Antibody variants against an XRE family regulator

The site on this XRE family transcriptional regulator from Pseudomonadota poses a mixed chemical problem. A short, uncharged loop lies between helices bearing both acidic and basic side chains, so a binder must accommodate opposite charges, exposed backbone and small nonpolar surfaces at once. The binder here is an antibody Fv.

Target sequence: MSLTAGQVRAARALLDWSQQKLSEESGVSLATIRRIESPRGPDRSTAPNKEAIRRSLENGGVLFLPKDGQGGAGVRLKK

Starting design: VH: QVQLVQSGAEVKKPGASVKVSCKAFGYTFTSKGIHWVRQAPGQGLEWVGWINPKIGATNYAQKFQGRVTMTRDTSISTAYMELSRLRSDDTAVYYCARLRAPLIRFDIWGQGTMVTVSS VL: DIQMTQSPSSVSASVGDRVTIACRASESIDDELNWYQQRPGKAPQLLIYAASTLESGVPSRFSGSGSGTDFTLTINSLQPEDFATYYCQQSGAVSFTFGGGTKLEIK

Predicted starting complex, target first:
Amino acid sequence: MSLTAGQVRAARALLDWSQQKLSEESGVSLATIRRIESPRGPDRSTAPNKEAIRRSLENGGVLFLPKDGQGGAGVRLKK
Amino acid sequence: QVQLVQSGAEVKKPGASVKVSCKAFGYTFTSKGIHWVRQAPGQGLEWVGWINPKIGATNYAQKFQGRVTMTRDTSISTAYMELSRLRSDDTAVYYCARLRAPLIRFDIWGQGTMVTVSS
Amino acid sequence: DIQMTQSPSSVSASVGDRVTIACRASESIDDELNWYQQRPGKAPQLLIYAASTLESGVPSRFSGSGSGTDFTLTINSLQPEDFATYYCQQSGAVSFTFGGGTKLEIK
């Protein structure tokens, strides 16, 4: 499942996390997070970095939604 | 003072497992990632993996995937690395190190734990 | 994984010399490069992070430079206590791979 820049920004907003907070939670540098959140940034990022970010956000309380026949990629709170 | 204190040296036979501990002092254990790095005698540094102590999430170097498990016990501020199916080329000093963010760096290292695997 | 290549693997120099150690990343890592010093029998110690920022307490004779893929560690006016092995490390991707190390021997 791919991770989009918009999904990362939206997930942080749902959790009320700054980029610095995401850096602390994921162990991924602030510079990398800024790049991943830029337009098409995830396409140039490594799989380990994206996985670390995804896991941190999921453990923070979000669910990532893939693009499907009902809509584009998204994110929602788990509860 | 901030420090990481590791468990003592281990001697193991091939096929066994080893579990190395790393206890944190002087800072909030859950606030910073714990990384494991090993060094075979006379060789360089090799990243093994890491754990986020707050949530327990891990990431392992591909070479160790399937043989390493990293855990932690937040009640005693201790991280663990367990390596299974040991072989002689796993003989190394195993270090734990604290990751600092957002400018990523390993600022505090444990003293190292020598693990010797011999028949 | 991002591969880190250090050169030379060893170097001999005299006290007072200027020594330069190179590190190359297999892809751009911007300035996300650290340098560590490891004295014999000791754990590594952080010297430089973000390519050029000295860790607190590190002597000013150490400096780091570079960005992208090519980085250098420079020791100006080499001292006897600088006998050690030096490692670069990329900090831009989770695997945080290290270079192979450069052993500095004092003549």
């Amino acid at each position: 499942m791919s991770l989009t820049a918009g999904q990362v920004r939206a997930a942080r907003a749902l959790l009320d996390w700054s980029q610095q907070k995401l850096s602390e939670e994921s162990g991924v540098s602030l510079a990398t997070i800024r790049r991943i959140e830029s337009p098409r940034g995830p396409d140039r990022s490594t799989a380990p970095n994206k996985e670390a970010i995804r896991r941190s956000l999921e453990n923070g309380g979000v669910l990532f939604l893939p693009k499907d026949g009902q809509g584009g990629a998204g994110v929602r709170l788990k509860k | 003072q901030v420090q990481l204190v590791q468990s003592g040296a281990e001697v193991k036979k091939p096929g066994a497992s080893v579990k190395v501990s790393c206890k944190a002092f002087g800072y909030t254990f859950t606030s910073k990632g714990i990384h494991w790095v090993r060094q075979a005698p006379g060789q360089g540094l090799e990243w093994v993996g890491w754990i986020n102590p707050k949530i327990g999430a891990t990431n392992y170097a591909q070479k160790f995937q399937g043989r390493v498990t990293m855990t932690r016990d937040t009640s005693i501020s201790t991280a663990y690395m367990e390596l299974s199916r040991l072989r002689s080329d796993d003989t190394a000093v195993y270090y734990c190190a604290r990751l600092r963010a957002p400018l990523i760096r390993f600022d505090i290292w444990g003293q190292g734990t020598m693990v010797t695997v011999s028949s | 994984d991002i591969q880190m290549t250090q050169s030379p693997s060893s170097v001999s120099a005299s006290v007072g010399d200027r020594v330069t150690i190179a590190c190359r990343a297999s892809e751009s890592i911007d300035d996300e490069l650290n340098w560590y010093q490891q004295r014999p029998g000791k754990a590594p110690q952080l010297l430089i992070y973000a390519a050029s920022t000295l860790e607190s307490g590190v002597p000013s004779r150490f400096s780091g430079s570079g960005s992208g893929t090519d980085f250098t560690l420079t020791i100006n006016s080499l001292q006897p206590e600088d006998f050690a092995t030096y490692y670069c490390q990329q900090s831009g991707a989770v695997s945080f791979t290290f270079g192979g190390g450069t052993k500095l021997e004092i003549k």

All structures and outcomes here are computed predictions, and none comes from a lab measurement. Antibody residues are marked HC (heavy chain) or LC (light chain), and unmarked residues belong to the target. Numbering is sequential along each chain.

Round 1 combines LC E32I and LC G92A. LC Glu32 hydrogen-bonds to target Ser29 and forms a salt bridge with Arg35, while the LC Gly92 backbone hydrogen-bonds to Thr32 and Asn49. The variant is predicted to be a far worse binder than the starting design, which stays. No reliable pose emerges. Isoleucine cannot reproduce the polar contacts of a carboxylate, a plausible cost, though the alanine may contribute.

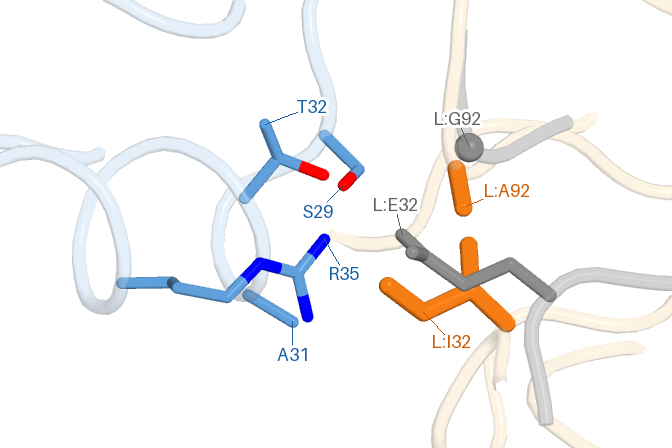
LC E32I and LC G92A, with old side chains in gray, new ones in orange, and target Ser29, Ala31, Thr32 and Arg35 in blue. Each close-up shows one of several predicted models, with close polar atoms joined by dashes; the text counts only contacts that most of the models share.

Round 2 tries HC P102G with LC E32Q. HC Pro102 rests against Leu30 and shares a backbone hydrogen bond with it, and LC Glu32 engages Ser29 and Arg35. This variant is expected to bind less tightly than the start and is set aside. Its placement is uncertain. Glycine may loosen a loop that proline holds in shape, and glutamine removes the charge facing Arg35.

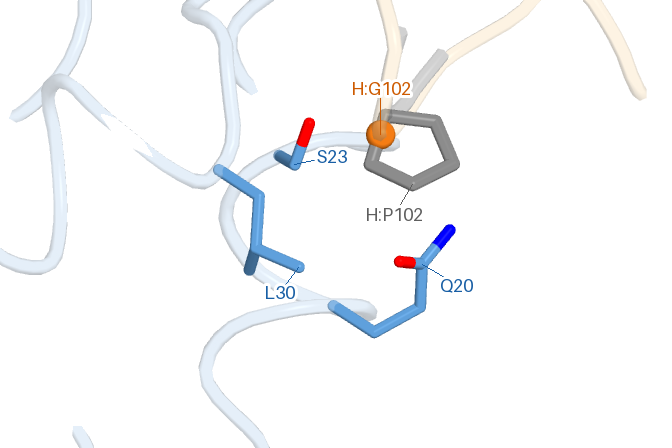
HC P102G beside target Gln20, Ser23 and Leu30.

Round 3 pairs HC G33I with LC E32D. HC Gly33 has no consistent target contact, while LC Glu32 reaches Ser29 and Arg35. The predicted bottom line is improved binding, and both changes enter the best design so far. HC Ile33 grazes the stretch from Glu24 to Gly27, LC Asp32 keeps the Ser29 hydrogen bond without the salt bridge, and HC Trp50 gains contact with Ala52. The isoleucine may fill spare space, or the shorter acid may suit Ser29 better.

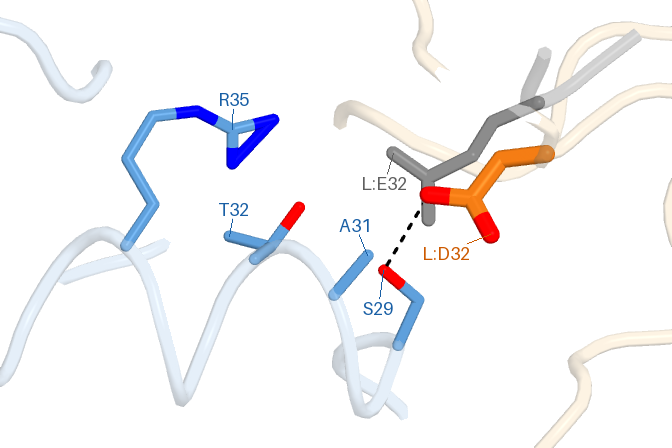
LC E32D beside target Ser29, Ala31, Thr32 and Arg35.

Round 4 introduces HC G56D and LC A93D. HC Gly56 makes no lasting contact, and LC Ala93 only brushes Asn49. The changes render the modelled binder far stickier, and both carry forward. LC Asp93 lies against Thr46 and hydrogen-bonds to it, while HC Asp56 still has no steady partner. LC Val94 picks up Val28, and HC Trp50 and HC Leu99 lose their packing with Gly27. The new hydrogen bond is the likeliest explanation, although neither change is tested alone.

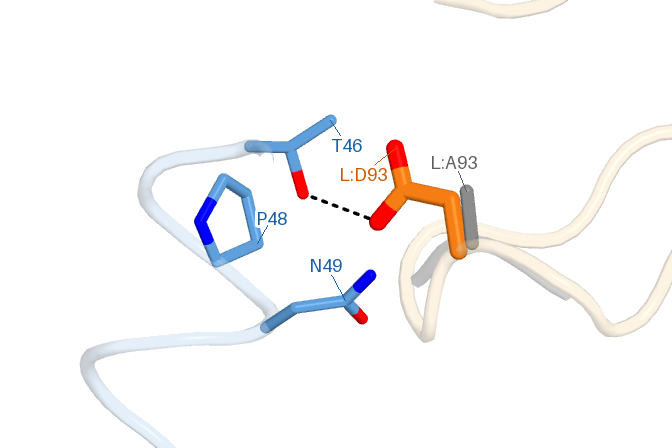
LC A93D beside target Thr46, Pro48 and Asn49.

Round 5 tests HC I55L and LC V94K. HC Ile55 lies against Arg55 and Asn59. LC Val94 contacts Val28 and Pro48, and its backbone hydrogen-bonds to Asn49. Following these changes, the target is expected to be bound far worse than by the best design so far, so both are dropped. The pose is unresolved, but a long, charged lysine probably fits poorly against nonpolar Val28 and Pro48.

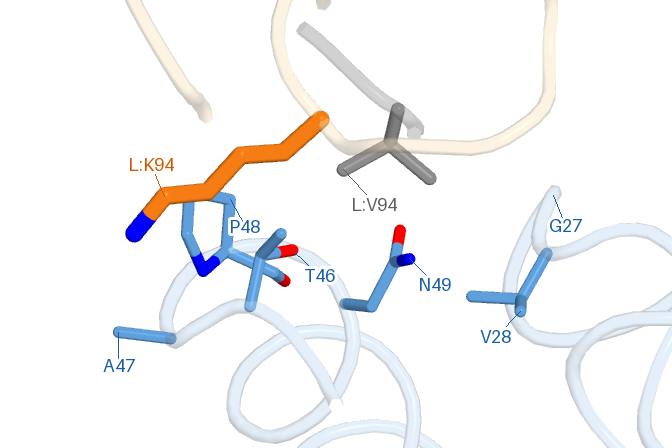
LC V94K, laid onto the earlier design's pose, near target Val28, Thr46, Pro48 and Asn49.

Round 6 combines HC A101D and LC D30Y. HC Ala101 sits against Glu24, and LC Asp30 touches Ala31 and forms a salt bridge with Arg35. The variant is a far worse predicted binder and is discarded. With no dependable pose, the reasons are inferred from charge: the new aspartate may repel Glu24, and tyrosine gives up the ion pair with Arg35.

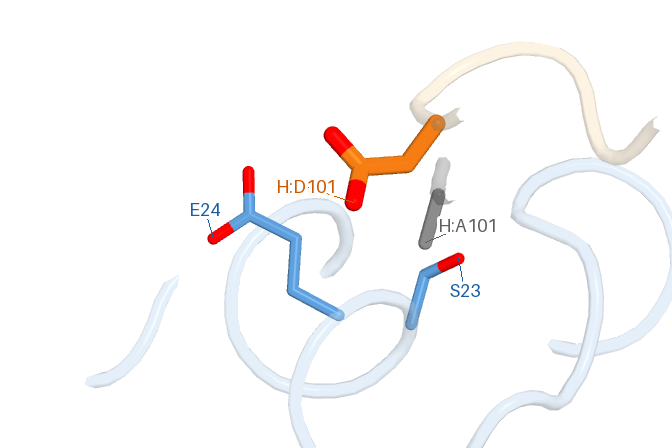
HC A101D beside target Ser23 and Glu24.

Round 7 brings HC P102Q and LC S91I. HC Pro102 now touches Gln20 as well as its backbone partner Leu30, and LC Ser91 skims Ser29. This variant is computed to bind much less tightly and is not kept. Its contacts cannot be assigned. As in round 2, losing the proline ring may relax the loop, and isoleucine could also crowd Ser29.

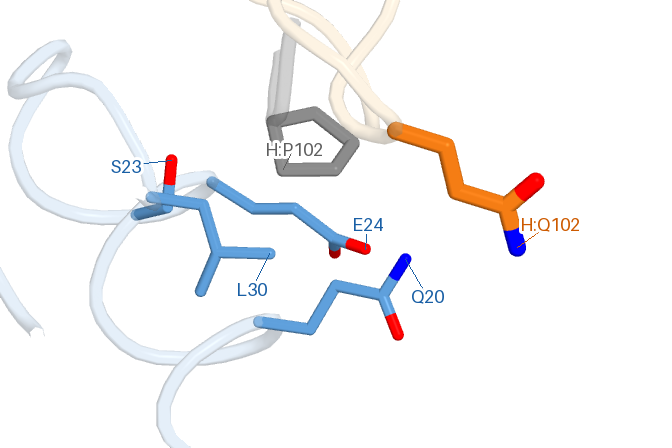
HC P102Q beside target Gln20, Ser23, Glu24 and Leu30.

Round 8 makes HC A101S and LC V94S. HC Ala101 meets Glu24, while LC Val94 meets Val28 and Pro48 and bonds to Asn49 through its backbone. The prediction comes down to far poorer binding, and neither change stays. No trustworthy pose results. Serine would cover the nonpolar patch less well than valine, which fits round 5, though the hydroxyl added near Glu24 may also matter.

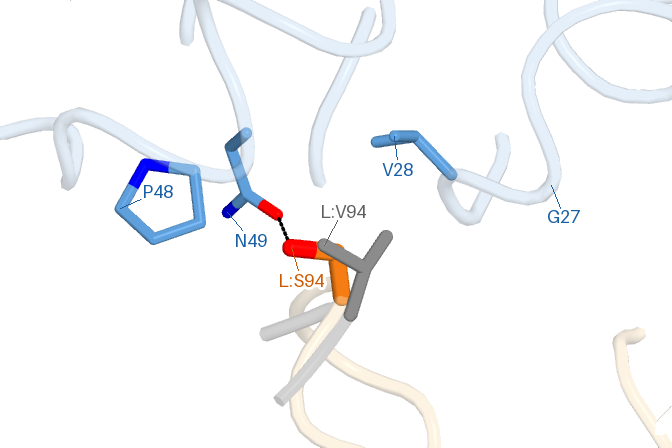
LC V94S beside target Gly27, Val28, Pro48 and Asn49.

Round 9 tries HC A57V with LC D32A. HC Ala57 contacts Arg55, and LC Asp32 hydrogen-bonds to Ser29. The pair makes the modelled binder far less sticky and is dropped. HC Val57 still touches Arg55, but LC Ala32 has no stable contact, and LC Asp30 loses its packing against Ala31. The missing Ser29 bond is the more likely cause.

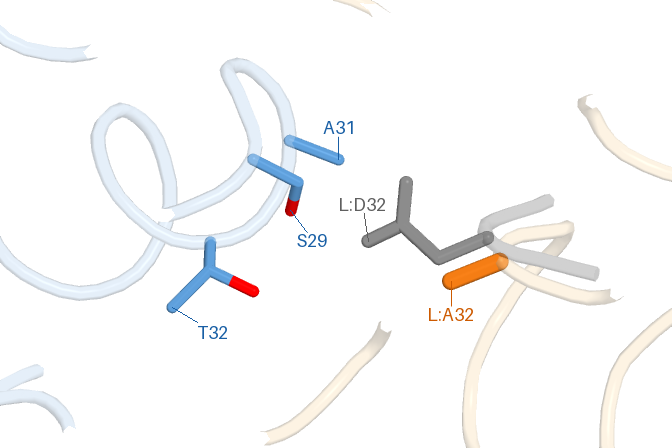
LC D32A beside target Ser29, Ala31 and Thr32.

Round 10 pairs LC D32S with LC G92A. LC Asp32 bonds to Ser29, and the LC Gly92 backbone bonds to Thr32 and Asn49. After these changes, the target is predicted to be bound worse, so the best design so far stands. LC Ala92 preserves the backbone bonds, but LC Ser32 only grazes Ser29 and Ala31, and LC Asp30 again slips off Ala31. A small hydroxyl seems a poor substitute for the carboxylate.

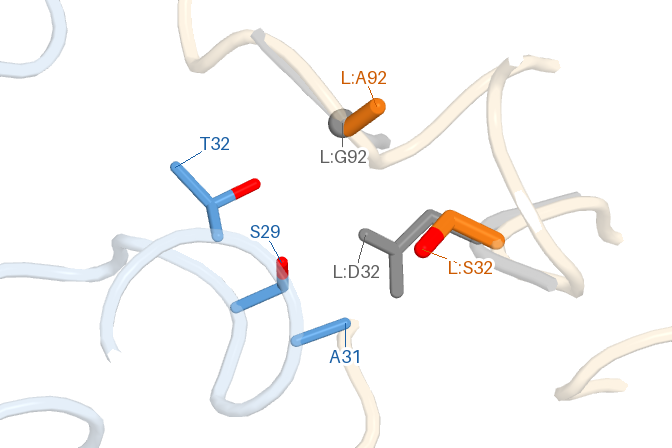
LC G92A and LC D32S beside target Ser29, Ala31 and Thr32.

Round 11 introduces HC I104H and LC D31F. HC Ile104 lies across Gly27, Val28 and Ser29, and LC Asp31 lightly touches Ala31. The variant is predicted to be a far worse binder and is set aside. It has no well-defined pose. The histidine ring may fit badly against the target loop, or phenylalanine may disturb the acidic LC loop.

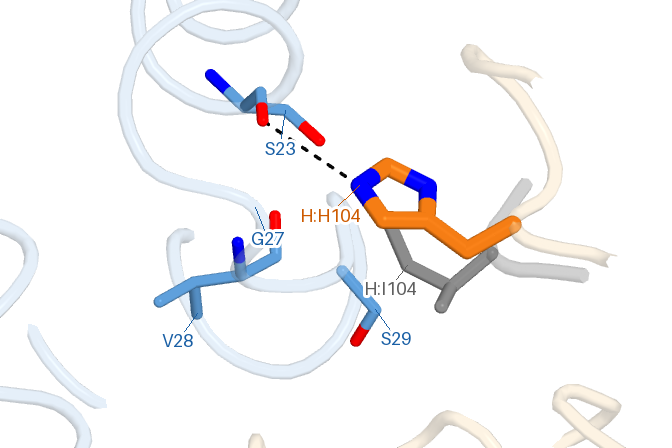
HC I104H beside target Ser23, Gly27, Val28 and Ser29.

Round 12 tests HC I104A and LC G92D. HC Ile104 covers Gly27 through Ser29, and LC Gly92 offers its backbone to Thr32 and Asn49. This variant is expected to bind far less tightly and is not kept. LC Asp92 retains the backbone bonds and adds a hydrogen bond to Thr32 and a salt bridge with Arg35. HC Ala104 reaches only Ser29, HC Leu99 regains Gly27, and LC Asp30 loses Ala31. Lost packing may outweigh the polar gains, or replacing glycine may strain the loop.

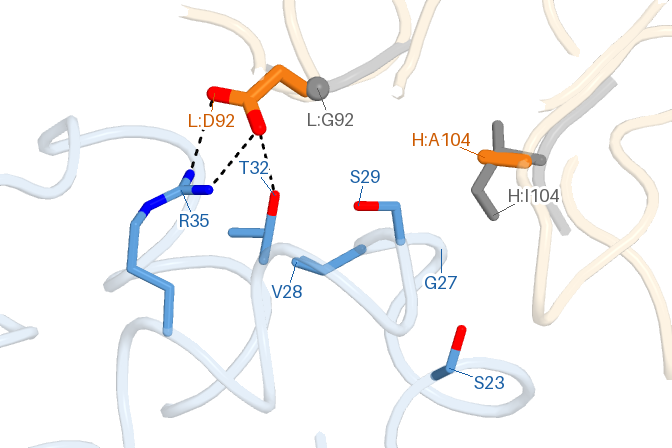
LC G92D and HC I104A near target Gly27, Val28, Ser29, Thr32 and Arg35.

Round 13 combines HC I55N and HC N59I. HC Ile55 contacts target Arg55 and Asn59, while HC Asn59 just reaches Pro48. On balance, predicted binding is about unchanged, and the best design so far stays. HC Asn55 keeps only target Asn59, and HC Ile59 takes over Ala52 from HC Trp50, which now meets Ser26. HC Leu99 gains Gly27 and HC Ala101 gains Ser23. Gains and losses plausibly cancel.

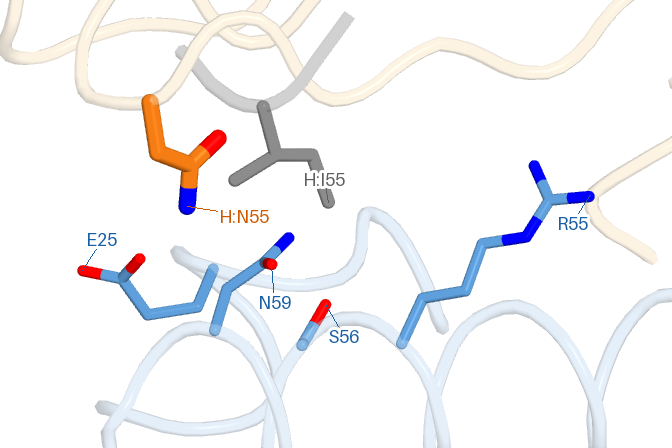
HC I55N beside target Glu25, Arg55, Ser56 and Asn59.

Round 14 pairs HC I104A with LC D93S. HC Ile104 spans Gly27 through Ser29, and LC Asp93 hydrogen-bonds to Thr46. The changes leave the modelled binder much less sticky and are dropped. HC Ala104 merely brushes Gly27, and LC Ser93 makes only glancing contact with Thr46 and Asn49. Each smaller side chain gives up an interaction, so both may contribute.

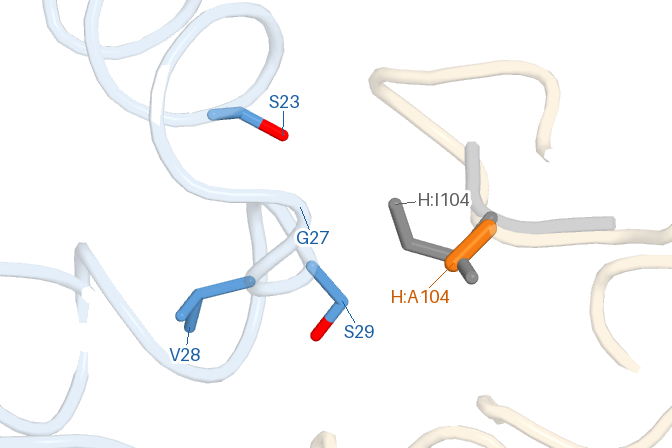
HC I104A beside target Ser23, Gly27, Val28 and Ser29.

Round 15 tries HC K54G and HC A101F. HC Lys54 forms a salt bridge with Glu25 while sitting near the like-charged Lys21, and HC Ala101 touches Glu24. With these changes, the target is expected to be bound far worse, and neither is kept. The pose is uncertain. Glycine forfeits the salt bridge, and phenylalanine may be too bulky beside Glu24.

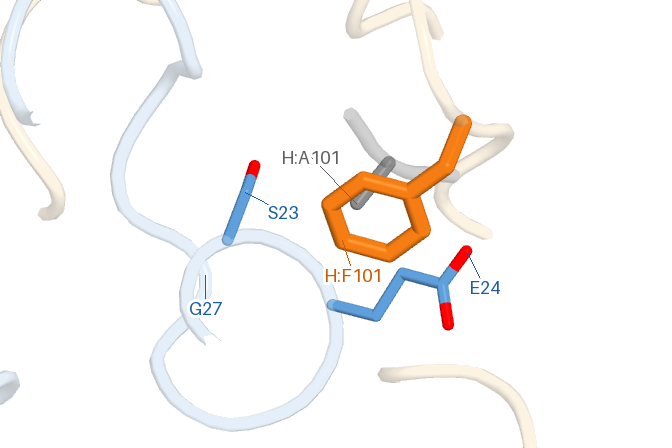
HC A101F beside target Ser23, Glu24 and Gly27.

Round 16 tests HC D56K and HC I104T. HC Asp56 has no steady partner, and HC Ile104 covers Gly27 through Ser29. The variant is predicted to be a better binder than the best design so far, and both changes carry forward. HC Thr104 rests on Ser29 alone, HC Leu99 regains Gly27, and HC Lys56 makes no lasting contact. These contacts do not readily explain the gain, since alanine gives a similar pattern in round 12. Threonine may preserve a useful branched shape, or lysine may act through longer-range electrostatics.

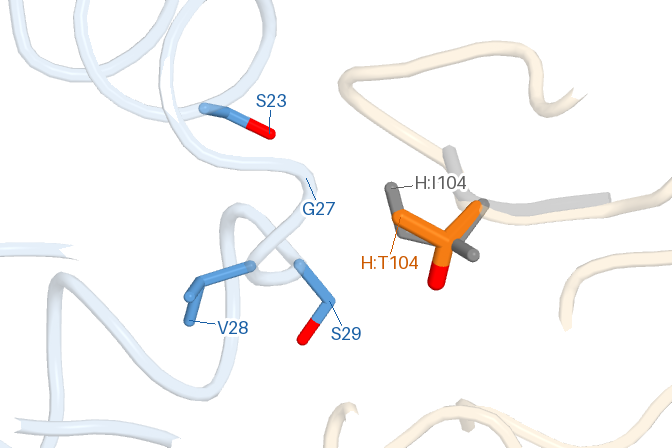
HC I104T beside target Ser23, Gly27, Val28 and Ser29.

Round 17 combines HC T58W and HC L99S. HC Thr58 has no consistent contact, and HC Leu99 lies against Gly27. This variant is computed to bind far less tightly and is discarded. No reliable pose emerges. Serine may leave a gap at Gly27, and the large tryptophan could distort its own loop.

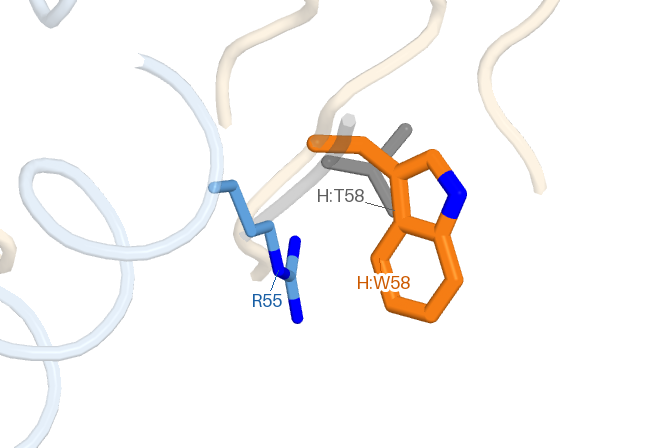
HC T58W, laid onto the earlier design's pose, near target Arg55.

The best design overall comes from round 16. Relative to the start it carries HC G33I, HC G56K, HC I104T, LC E32D and LC A93D. It is predicted to bind far better than the start, and its interface is modelled with confidence.

Final design: VH: QVQLVQSGAEVKKPGASVKVSCKAFGYTFTSKIIHWVRQAPGQGLEWVGWINPKIKATNYAQKFQGRVTMTRDTSISTAYMELSRLRSDDTAVYYCARLRAPLTRFDIWGQGTMVTVSS VL: DIQMTQSPSSVSASVGDRVTIACRASESIDDDLNWYQQRPGKAPQLLIYAASTLESGVPSRFSGSGSGTDFTLTINSLQPEDFATYYCQQSGDVSFTFGGGTKLEIK

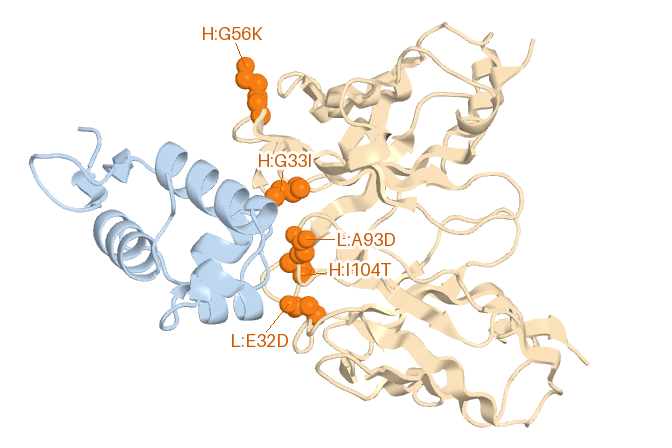
The whole final complex, with the target in pale blue, the binder in pale orange and side chains that differ from the start as orange spheres.

Because the changes come in pairs, the preferences of single positions remain inferences. On the light chain, the predictions favor short acids: LC Asp30 for Arg35, LC Asp32 for Ser29 and LC Asp93 for Thr46. They also favor LC Gly92, whose backbone meets Thr32 and Asn49, and a compact nonpolar LC Val94 against Val28 and Pro48.

On the heavy chain, they favor a small HC Ala101 beside Glu24, a rigid HC Pro102 at Leu30, and a beta-branched threonine or isoleucine at HC position 104 over Ser29. The favored design also keeps HC Leu99 on Gly27 and HC Lys54 paired with Glu25, while HC positions 55 and 59 appear to allow some exchange of contacts. The predictions argue against removing the acid at LC position 32, placing polar side chains at LC position 94, adding bulk or negative charge beside Glu24, and cutting HC position 104 back to alanine, even when new polar contacts form elsewhere.